# Fitting a helical minibinder to a sigma factor 70 region 4 protein

The binder covers a largely helical surface on its target, an RNA polymerase sigma factor 70 region 4 type 2 domain-containing protein. Acidic and basic side chains crowd this surface, with a loop tyrosine near one end and a tryptophan near the other.

Target sequence: MPLDKKRLKRYRGNKSRLKRIDQKITELCSREVEVVSGKVVGSSEDFPYIEVRTSVQMYDPEENDNLNKQIRRKEAERLALWKEVHEVEEYIENIPDPEIKEIFELSFVEGKKQQEIAEQLHIDRSYVSKKINSYLKDSHFSQK

Starting binder, 64 residues: MTLQQLQKELAQYDIKQRQLIKIRMKLYKNGSSKSAILAIFEIQENNEQQYDKLMEKYKEKKKQ

Predicted complex (target, then binder):
């Protein structure tokens, strides 16, 4: 999907989504089935120091398999979203004109409104919008 | 392989996978390179393939 103004506007929301997906993955990983008849808990903080002790009959591979599939699905979502976010970051980083780069950073990374950007940079609000639209058009990104 | 041996192997793969997840999340937080993150993901995918093979053997053995 080509980079356009909508993808740029979603960047901050997508960064927040990445955090929520990470929280979900952490929560799913914390749902460990205990791997002992005696109380050894594999919360898995210290690889390779986790002991699988005297009885593996407490470990139910099939229940854990369902959990692993949920984790795999969330990790695939995370990777796809991270690639989208990373593309926006690289696009802005590679803007050669420092004035235009600063406008894009303030608008899409910091989420400032056009009036705030205009005040900070001492320019007209309409100039901010004009520069964003003009740069996107000049870089030959596809329309919708 | 016995059922107990398969259970041990499966548990070891789960532990390894969760450690790889933690490492990858630290790399994200530290702003590590795209290639470093993808390399960890490849190791995770290889681990998943081995896990799936062991899981199939476990299901077959359990039915005997």
């Amino acid at each position: 999907m080509p980079l356009d103004k909508k993808r740029l506007k979603r960047y901050r929301g997508n960064k927040s989504r990445l955090k929520r997906i990470d929280q979900k993955i952490t929560e799913l990983c914390s749902r460990e089935v205990e791997v002992v008849s005696g109380k050894v808990v594999g919360s898995s903080e210290d690889f390779p120091y986790i002991e699988v002790r005297t009885s593996v009959q407490m470990y139910d591979p099939e229940e854990n398999d369902n959990l692993n599939k949920q984790i795999r699905r969330k990790e695939a979502e995370r990777l796809a979203l991270w690639k989208e976010v990373h593309e926006v970051e690289e696009y802005i980083e590679n803007i050669p004109d420092p004035e235009i780069k600063e406008i894009f950073e303030l608008s899409f990374v910091e989420g400032k409104k056009q009036q705030e950007i205009a005040e900070q940079l001492h320019i007209d609000r309409s100039y901010v919008s004009k520069k964003i639209n003009s740069y996107l058009k000049d870089s030959h990104f596809s329309q919708k | 392989m016995t059922l107990q041996q398969l259970q041990k192997e499966l548990a070891q793969y789960d532990i390894k996978q969760r450690q790889l997840i933690k490492i990858r999340m630290k790399l994200y937080k530290n702003g590590s390179s795209k290639s470093a993150i993808l390399a960890i993901f490849e190791i995770q995918e290889n681990n998943e393939q081995q896990y799936d093979k062991l899981m199939e053997k476990y299901k077959e053995k359990k039915k005997q």

The binder's first helix brings Asp14 to target Tyr59, Arg18 to target Glu32 and Arg24 to target Glu75. Its second sets Ile37 against target Trp82, Phe41 against target Leu79 and Glu48 against target Arg72.

Structures and binding changes here are computed, not measured, and reflect how a structure prediction model rates each interface. Each variant is made from, and compared with, the best design so far, called the reference. Its substitutions carry forward only if it becomes the new reference.

## 1. K16W and Q17K

Together, K16W and Q17K score about level with the starting design. Binder position 16 makes no lasting contact as lysine or tryptophan, and the new Lys17 only grazes target Asn68. A large aromatic ring presumably offers little without a surface to rest against.

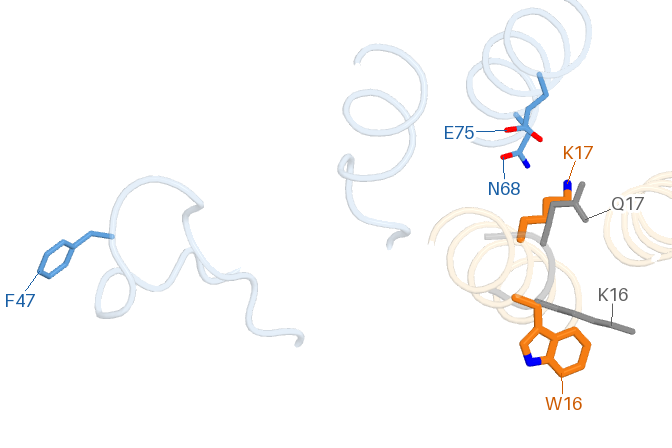
Q17K and K16W with target Phe47, Asn68 and Glu75, showing old side chains in gray, new ones in orange and target residues in blue. In every panel, a dashed line is a polar contact in that particular model; the text goes by what most predictions agree on, which may be fewer bonds.

## 2. Q4L, K22T and D52Q

Combining Q4L, K22T and D52Q leaves predicted binding essentially unchanged. Binder Leu4 gains a nonpolar contact with target Met58, while position 22 stays out of the interface. Binder Gln52, being neutral, gives up the aspartate's salt bridge to target Arg72. The gain and loss may cancel, or both may be minor.

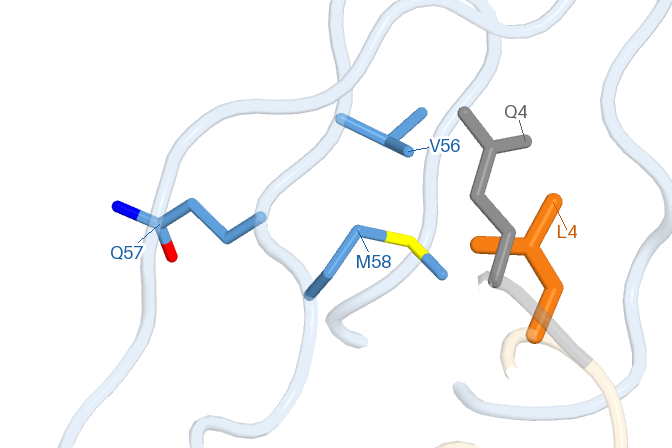
Q4L with target Val56, Gln57 and Met58.

## 3. K8F

K8F is expected neither to help nor to hurt. The binder's lysine has no stable partner, whereas the phenylalanine lies against target Arg53. Aromatic rings often pair well with arginine, but this added contact brings no evident benefit.

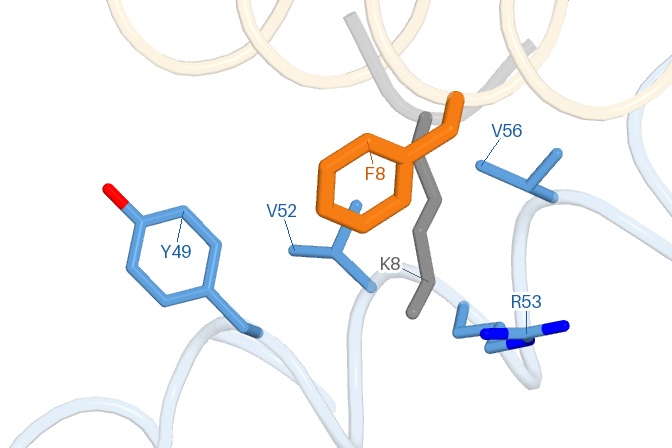
K8F with target Tyr49, Val52, Arg53 and Val56.

## 4. Q44D

With Q44D, the design scores much as the reference does. Binder Gln44 hydrogen-bonds to target Glu75, which the shorter, negatively charged aspartate cannot do. Binder Ile21 also loses touch with that glutamate. Neither contact appears essential here.

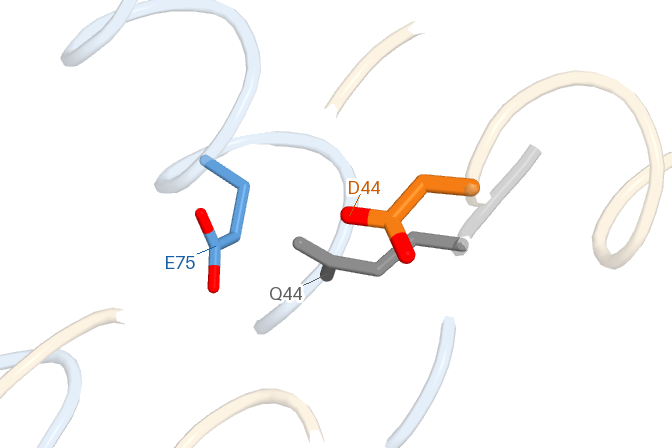
Q44D with target Glu75.

## 5. I21L

I21L matches the reference in silico. The binder's side chain stays against target Glu75 and trades target Cys29 for Ile25. Moving the branch point preserves size and hydrophobicity, which may be why either residue serves.

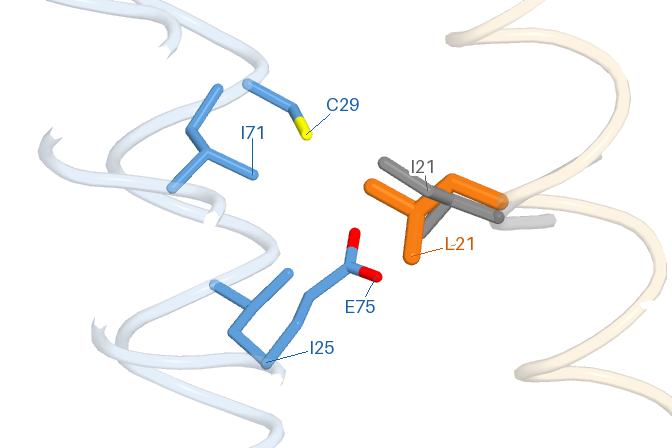
I21L with target Ile25, Cys29, Ile71 and Glu75.

## 6. E48Y, Y51E and K62F

The variant carrying E48Y, Y51E and K62F is predicted to bind about as well as the reference. Binder Tyr48 still leans on target Arg72, without the salt bridge. Binder Glu51 keeps a hydrogen bond to target Asn68 but not Asp65, and binder Phe62 abandons the lysine's pairing with target Glu62. The binder also shifts, and its Glu45 forms a salt bridge with target Arg72, possibly offsetting the losses.

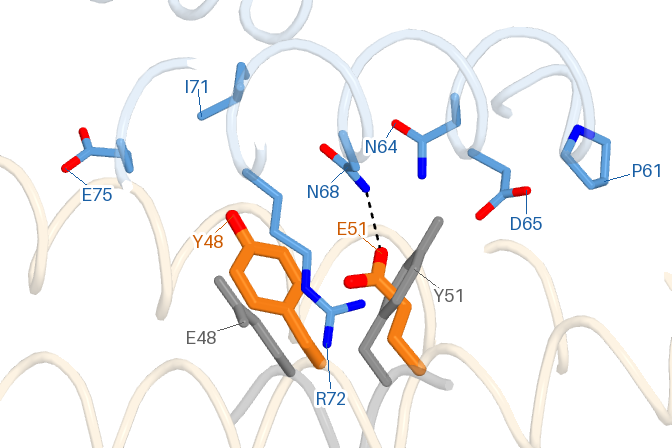
Y51E and E48Y with target residues including Asp65, Asn68 and Arg72.

## 7. Q17K and M25R

Pairing Q17K with M25R is predicted to tighten binding, and this variant becomes the reference. Binder Met25 rests against target Asp22 and Ile25; arginine instead forms a salt bridge with that aspartate and a hydrogen bond to target Thr26. Binder Arg24 also pairs with target Asp22, while binder Lys17 settles against target Asn68 and Ile71.

A positive charge beside the aspartate is a plausible source of the gain. Q17K brings no improvement in variant 1, but it makes fuller contact here, so the two contributions cannot be separated.

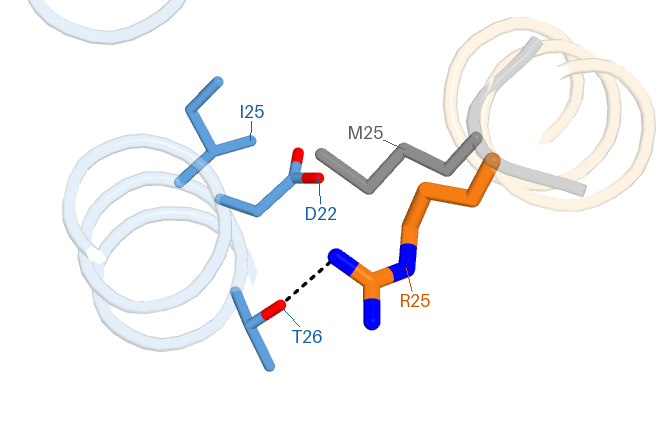
M25R with target Asp22, Ile25 and Thr26.

## 8. E45D

E45D scores below the new reference. In that reference, binder Glu45 forms a salt bridge with target Arg72. Aspartate has the same charge but is one methylene shorter, and the bridge disappears, suggesting that reach matters. Farther away, binder Arg24 loses its pairing with target Asp22, which may add to the cost.

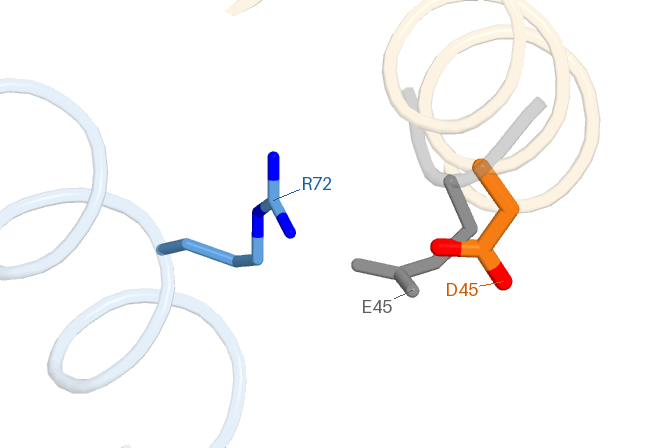
E45D with target Arg72.

## 9. D14G and L38I

D14G and L38I make no appreciable difference to predicted binding. Glycine removes binder Asp14's hydrogen bonds to target Tyr59 and Asn68, while binder Ile38 makes firmer contact with target Lys83. Binder Lys17 now forms a salt bridge with target Glu32 and a hydrogen bond to Asn68, perhaps compensating for the missing aspartate.

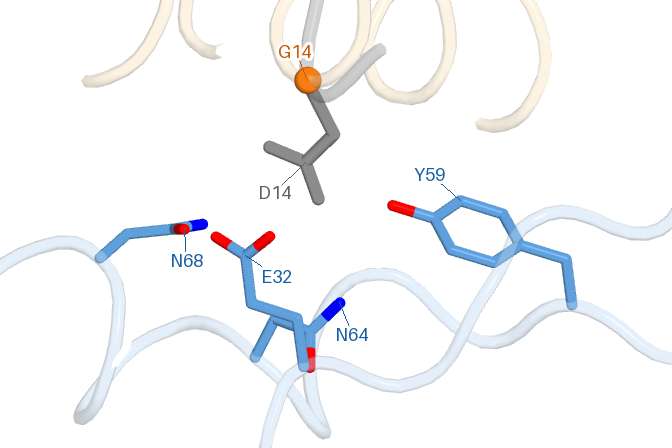
D14G with target Glu32, Tyr59, Asn64 and Asn68.

## 10. F41Y

F41Y outperforms the reference in silico and is carried forward. Binder Phe41 lies against target Ala76 and Leu79. Tyrosine keeps the leucine contact and adds a hydrogen bond to target Arg78, while binder Leu38 comes to rest on target Trp82. The gain belongs to this lone substitution, probably because a ring with a polar edge suits a site where nonpolar and charged side chains meet.

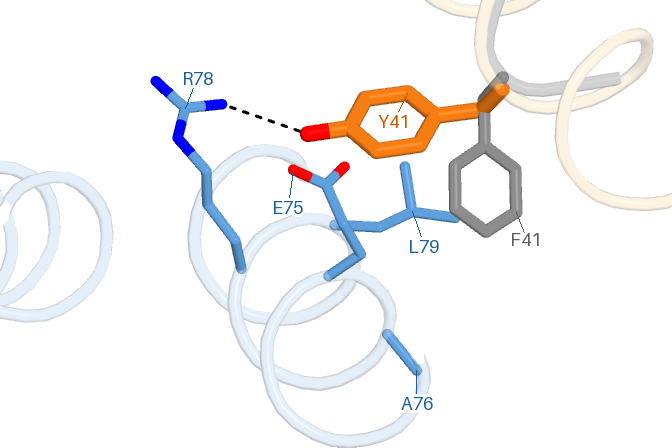
F41Y with target Glu75, Ala76, Arg78 and Leu79.

## 11. D14S

Predicted binding holds steady with D14S. The binder's serine only brushes target Val33, Tyr59 and Asn68, losing the aspartate's hydrogen bonds. As with glycine, those bonds seem dispensable, perhaps because they barely repay the cost of stripping water from a carboxylate.

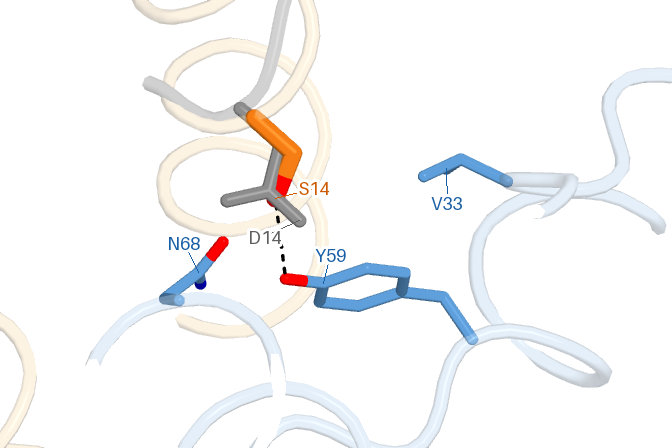
D14S with target Val33, Tyr59 and Asn68, the old binder overlaid on the new pose.

## 12. R24Y, Y41E and K62Q

With R24Y, Y41E and K62Q, the design is predicted to bind far more weakly. Binder Tyr24 touches target Arg78 but cannot replace the arginine's salt bridges to target Asp22 and Glu75. Binder Glu41 loses the hydrogen bond to target Arg78 and puts a charge against nonpolar Leu79. Binder Gln62 forfeits the salt bridge to target Glu62.

Each substitution makes the binder more negative, which plausibly suits these acidic patches poorly. No single one can be blamed.

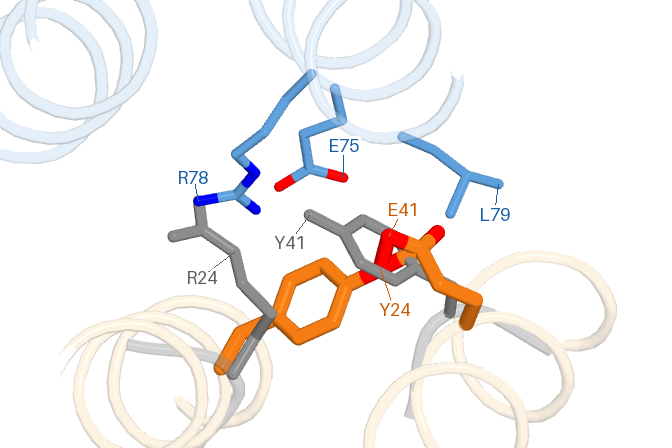
R24Y and Y41E with target Glu75, Arg78 and Leu79, the old binder overlaid on the new pose.

## 13. A11I and E48F

A11I with E48F scores on a par with the reference. Binder Ile11 reaches target Val35 as well as Tyr59. Binder Phe48 exchanges the salt bridge to target Arg72 for nonpolar contact with that residue and Ile71. The added packing may roughly balance the lost charge pair.

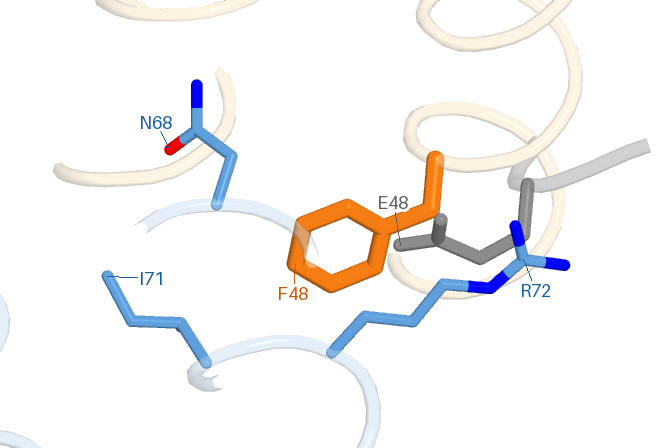
E48F with target Asn68, Ile71 and Arg72.

## 14. D14G and Y41H

Introducing D14G and Y41H has little effect in silico. Binder position 14 again loses its contacts as Lys17 engages target Glu32 and Asn68. Binder His41 stays against target Leu79 without the hydrogen bond to Arg78. A polar aromatic ring may therefore matter more than that particular bond, although the rearranged lysine could be masking a loss.

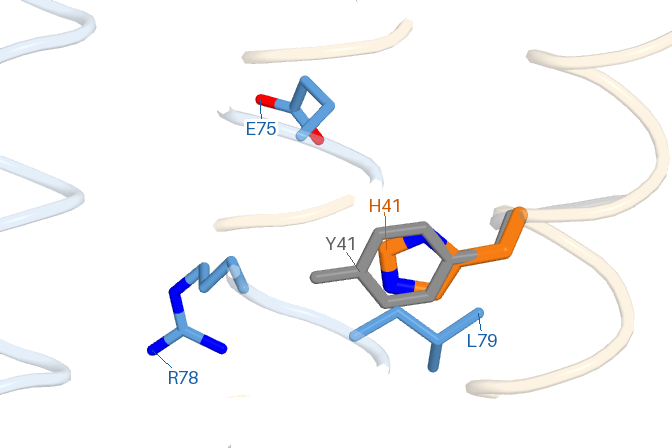
Y41H with target Glu75, Arg78 and Leu79.

## 15. Y13R and D14Q

Y13R and D14Q together are expected to leave binding about where it is. Neither residue at binder position 13 holds a contact with the target. Binder Gln14 keeps the hydrogen bond to target Asn68 and exchanges target Tyr59 for Glu32 and Val35. Position 14 appears to accept quite different side chains.

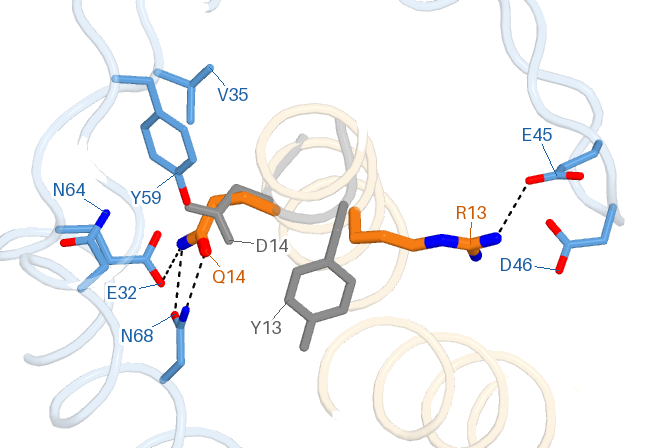
D14Q and Y13R with target residues including Glu32, Val35, Tyr59 and Asn68, the old binder overlaid on the new pose.

## 16. D14S, Q44L and E48F

The combination of D14S, Q44L and E48F scores above the reference and replaces it. Binder Leu44 lies against target Glu75 in place of the glutamine's hydrogen bond. One helical turn away, binder Phe48 gives up the glutamate's salt bridge and spreads across target Asn68, Ile71, Arg72 and Glu75. Binder Ser14 makes only glancing contact, while Lys17 again bonds to target Glu32 and Asn68.

D14S alone and E48F alongside A11I are both neutral, and Q44L is untested alone. One reasonable inference is that leucine and phenylalanine form a joint hydrophobic patch over target Ile71 and the carbon stems of its charged neighbours.

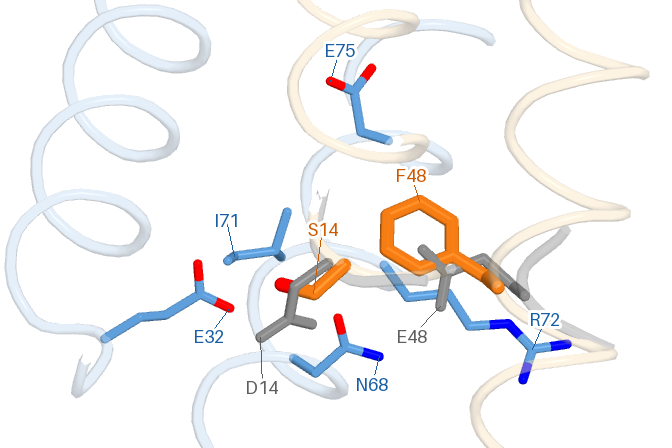
E48F and D14S with target Glu32, Asn68, Ile71, Arg72 and Glu75, the old binder overlaid on the new pose.

## 17. R24V and M55I

R24V with M55I is expected to hurt binding. Short, uncharged valine at binder position 24 loses the salt bridges to target Asp22 and Glu75, and binder Arg25 ends up near the similarly charged target Arg78. Binder Ile55 retains contact with target Pro61 and Asp65 but not Glu62. The lost bridges seem the likelier cause, though M55I may contribute.

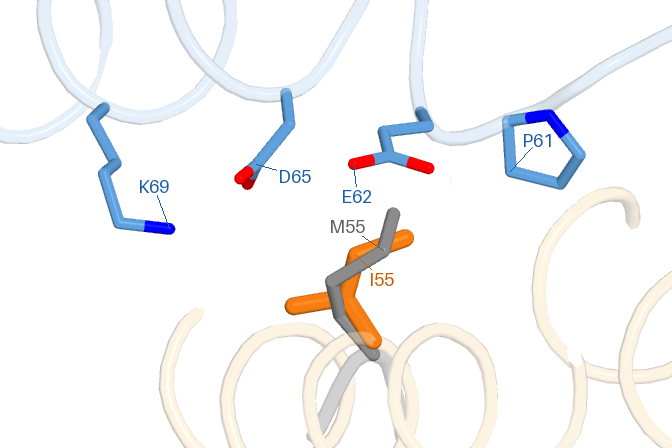
M55I with target Pro61, Glu62, Asp65 and Lys69, the old binder overlaid on the new pose.

## 18. L3Y, R24K and K59R

The variant with L3Y, R24K and K59R underperforms in silico. Binder position 3 stays clear of the target, and binder Arg59 adds a salt bridge to target Glu62 while keeping that to Asp65. Binder Lys24 pairs with target Glu75 but no longer with Asp22. Arginine's broad guanidinium group may span these acids as lysine's amine cannot, though the substitution is not isolated here.

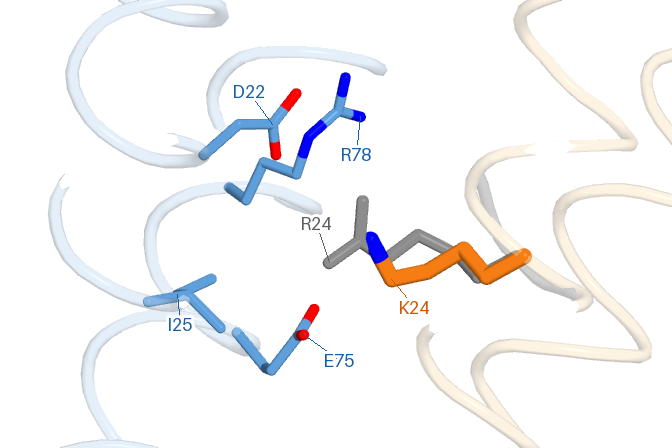
R24K with target Asp22, Ile25, Glu75 and Arg78.

## What this target wants from a binder

The best design is variant 16, which carries D14S, Q17K, M25R, F41Y, Q44L and E48F and is predicted to bind far better than the start.

Final sequence: MTLQQLQKELAQYSIKKRQLIKIRRKLYKNGSSKSAILAIYEILENNFQQYDKLMEKYKEKKKQ

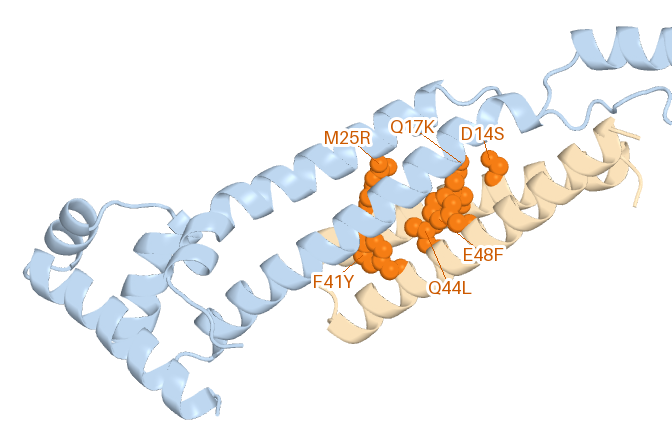
The whole final complex, with the target in pale blue, the binder in pale orange and side chains that differ from the start as orange spheres.

On the binder's first helix, the predictions favor long, basic side chains facing the target's acids: Arg24 between target Asp22 and Glu75, Arg25 at target Asp22 and Thr26, and Lys17 with Arg18 at target Glu32. Binder position 14 is permissive.

On the second helix, they favor a polar aromatic at position 41 beside target Arg78 and Leu79, hydrophobic residues together at 44 and 48, and a glutamate at 45 that can reach target Arg72. Binder Tyr28, Ile37 and Leu38 cover target Trp82, though their individual contributions are not established.

The predictions argue against shortening binder Glu45 and against replacing binder Arg24: every variant lacking that arginine scores lower, even with lysine, although each carries other substitutions too. An acid at binder position 41 is also suspect, and extra hydrophobic bulk near the binder's N-terminus brings no predicted gain.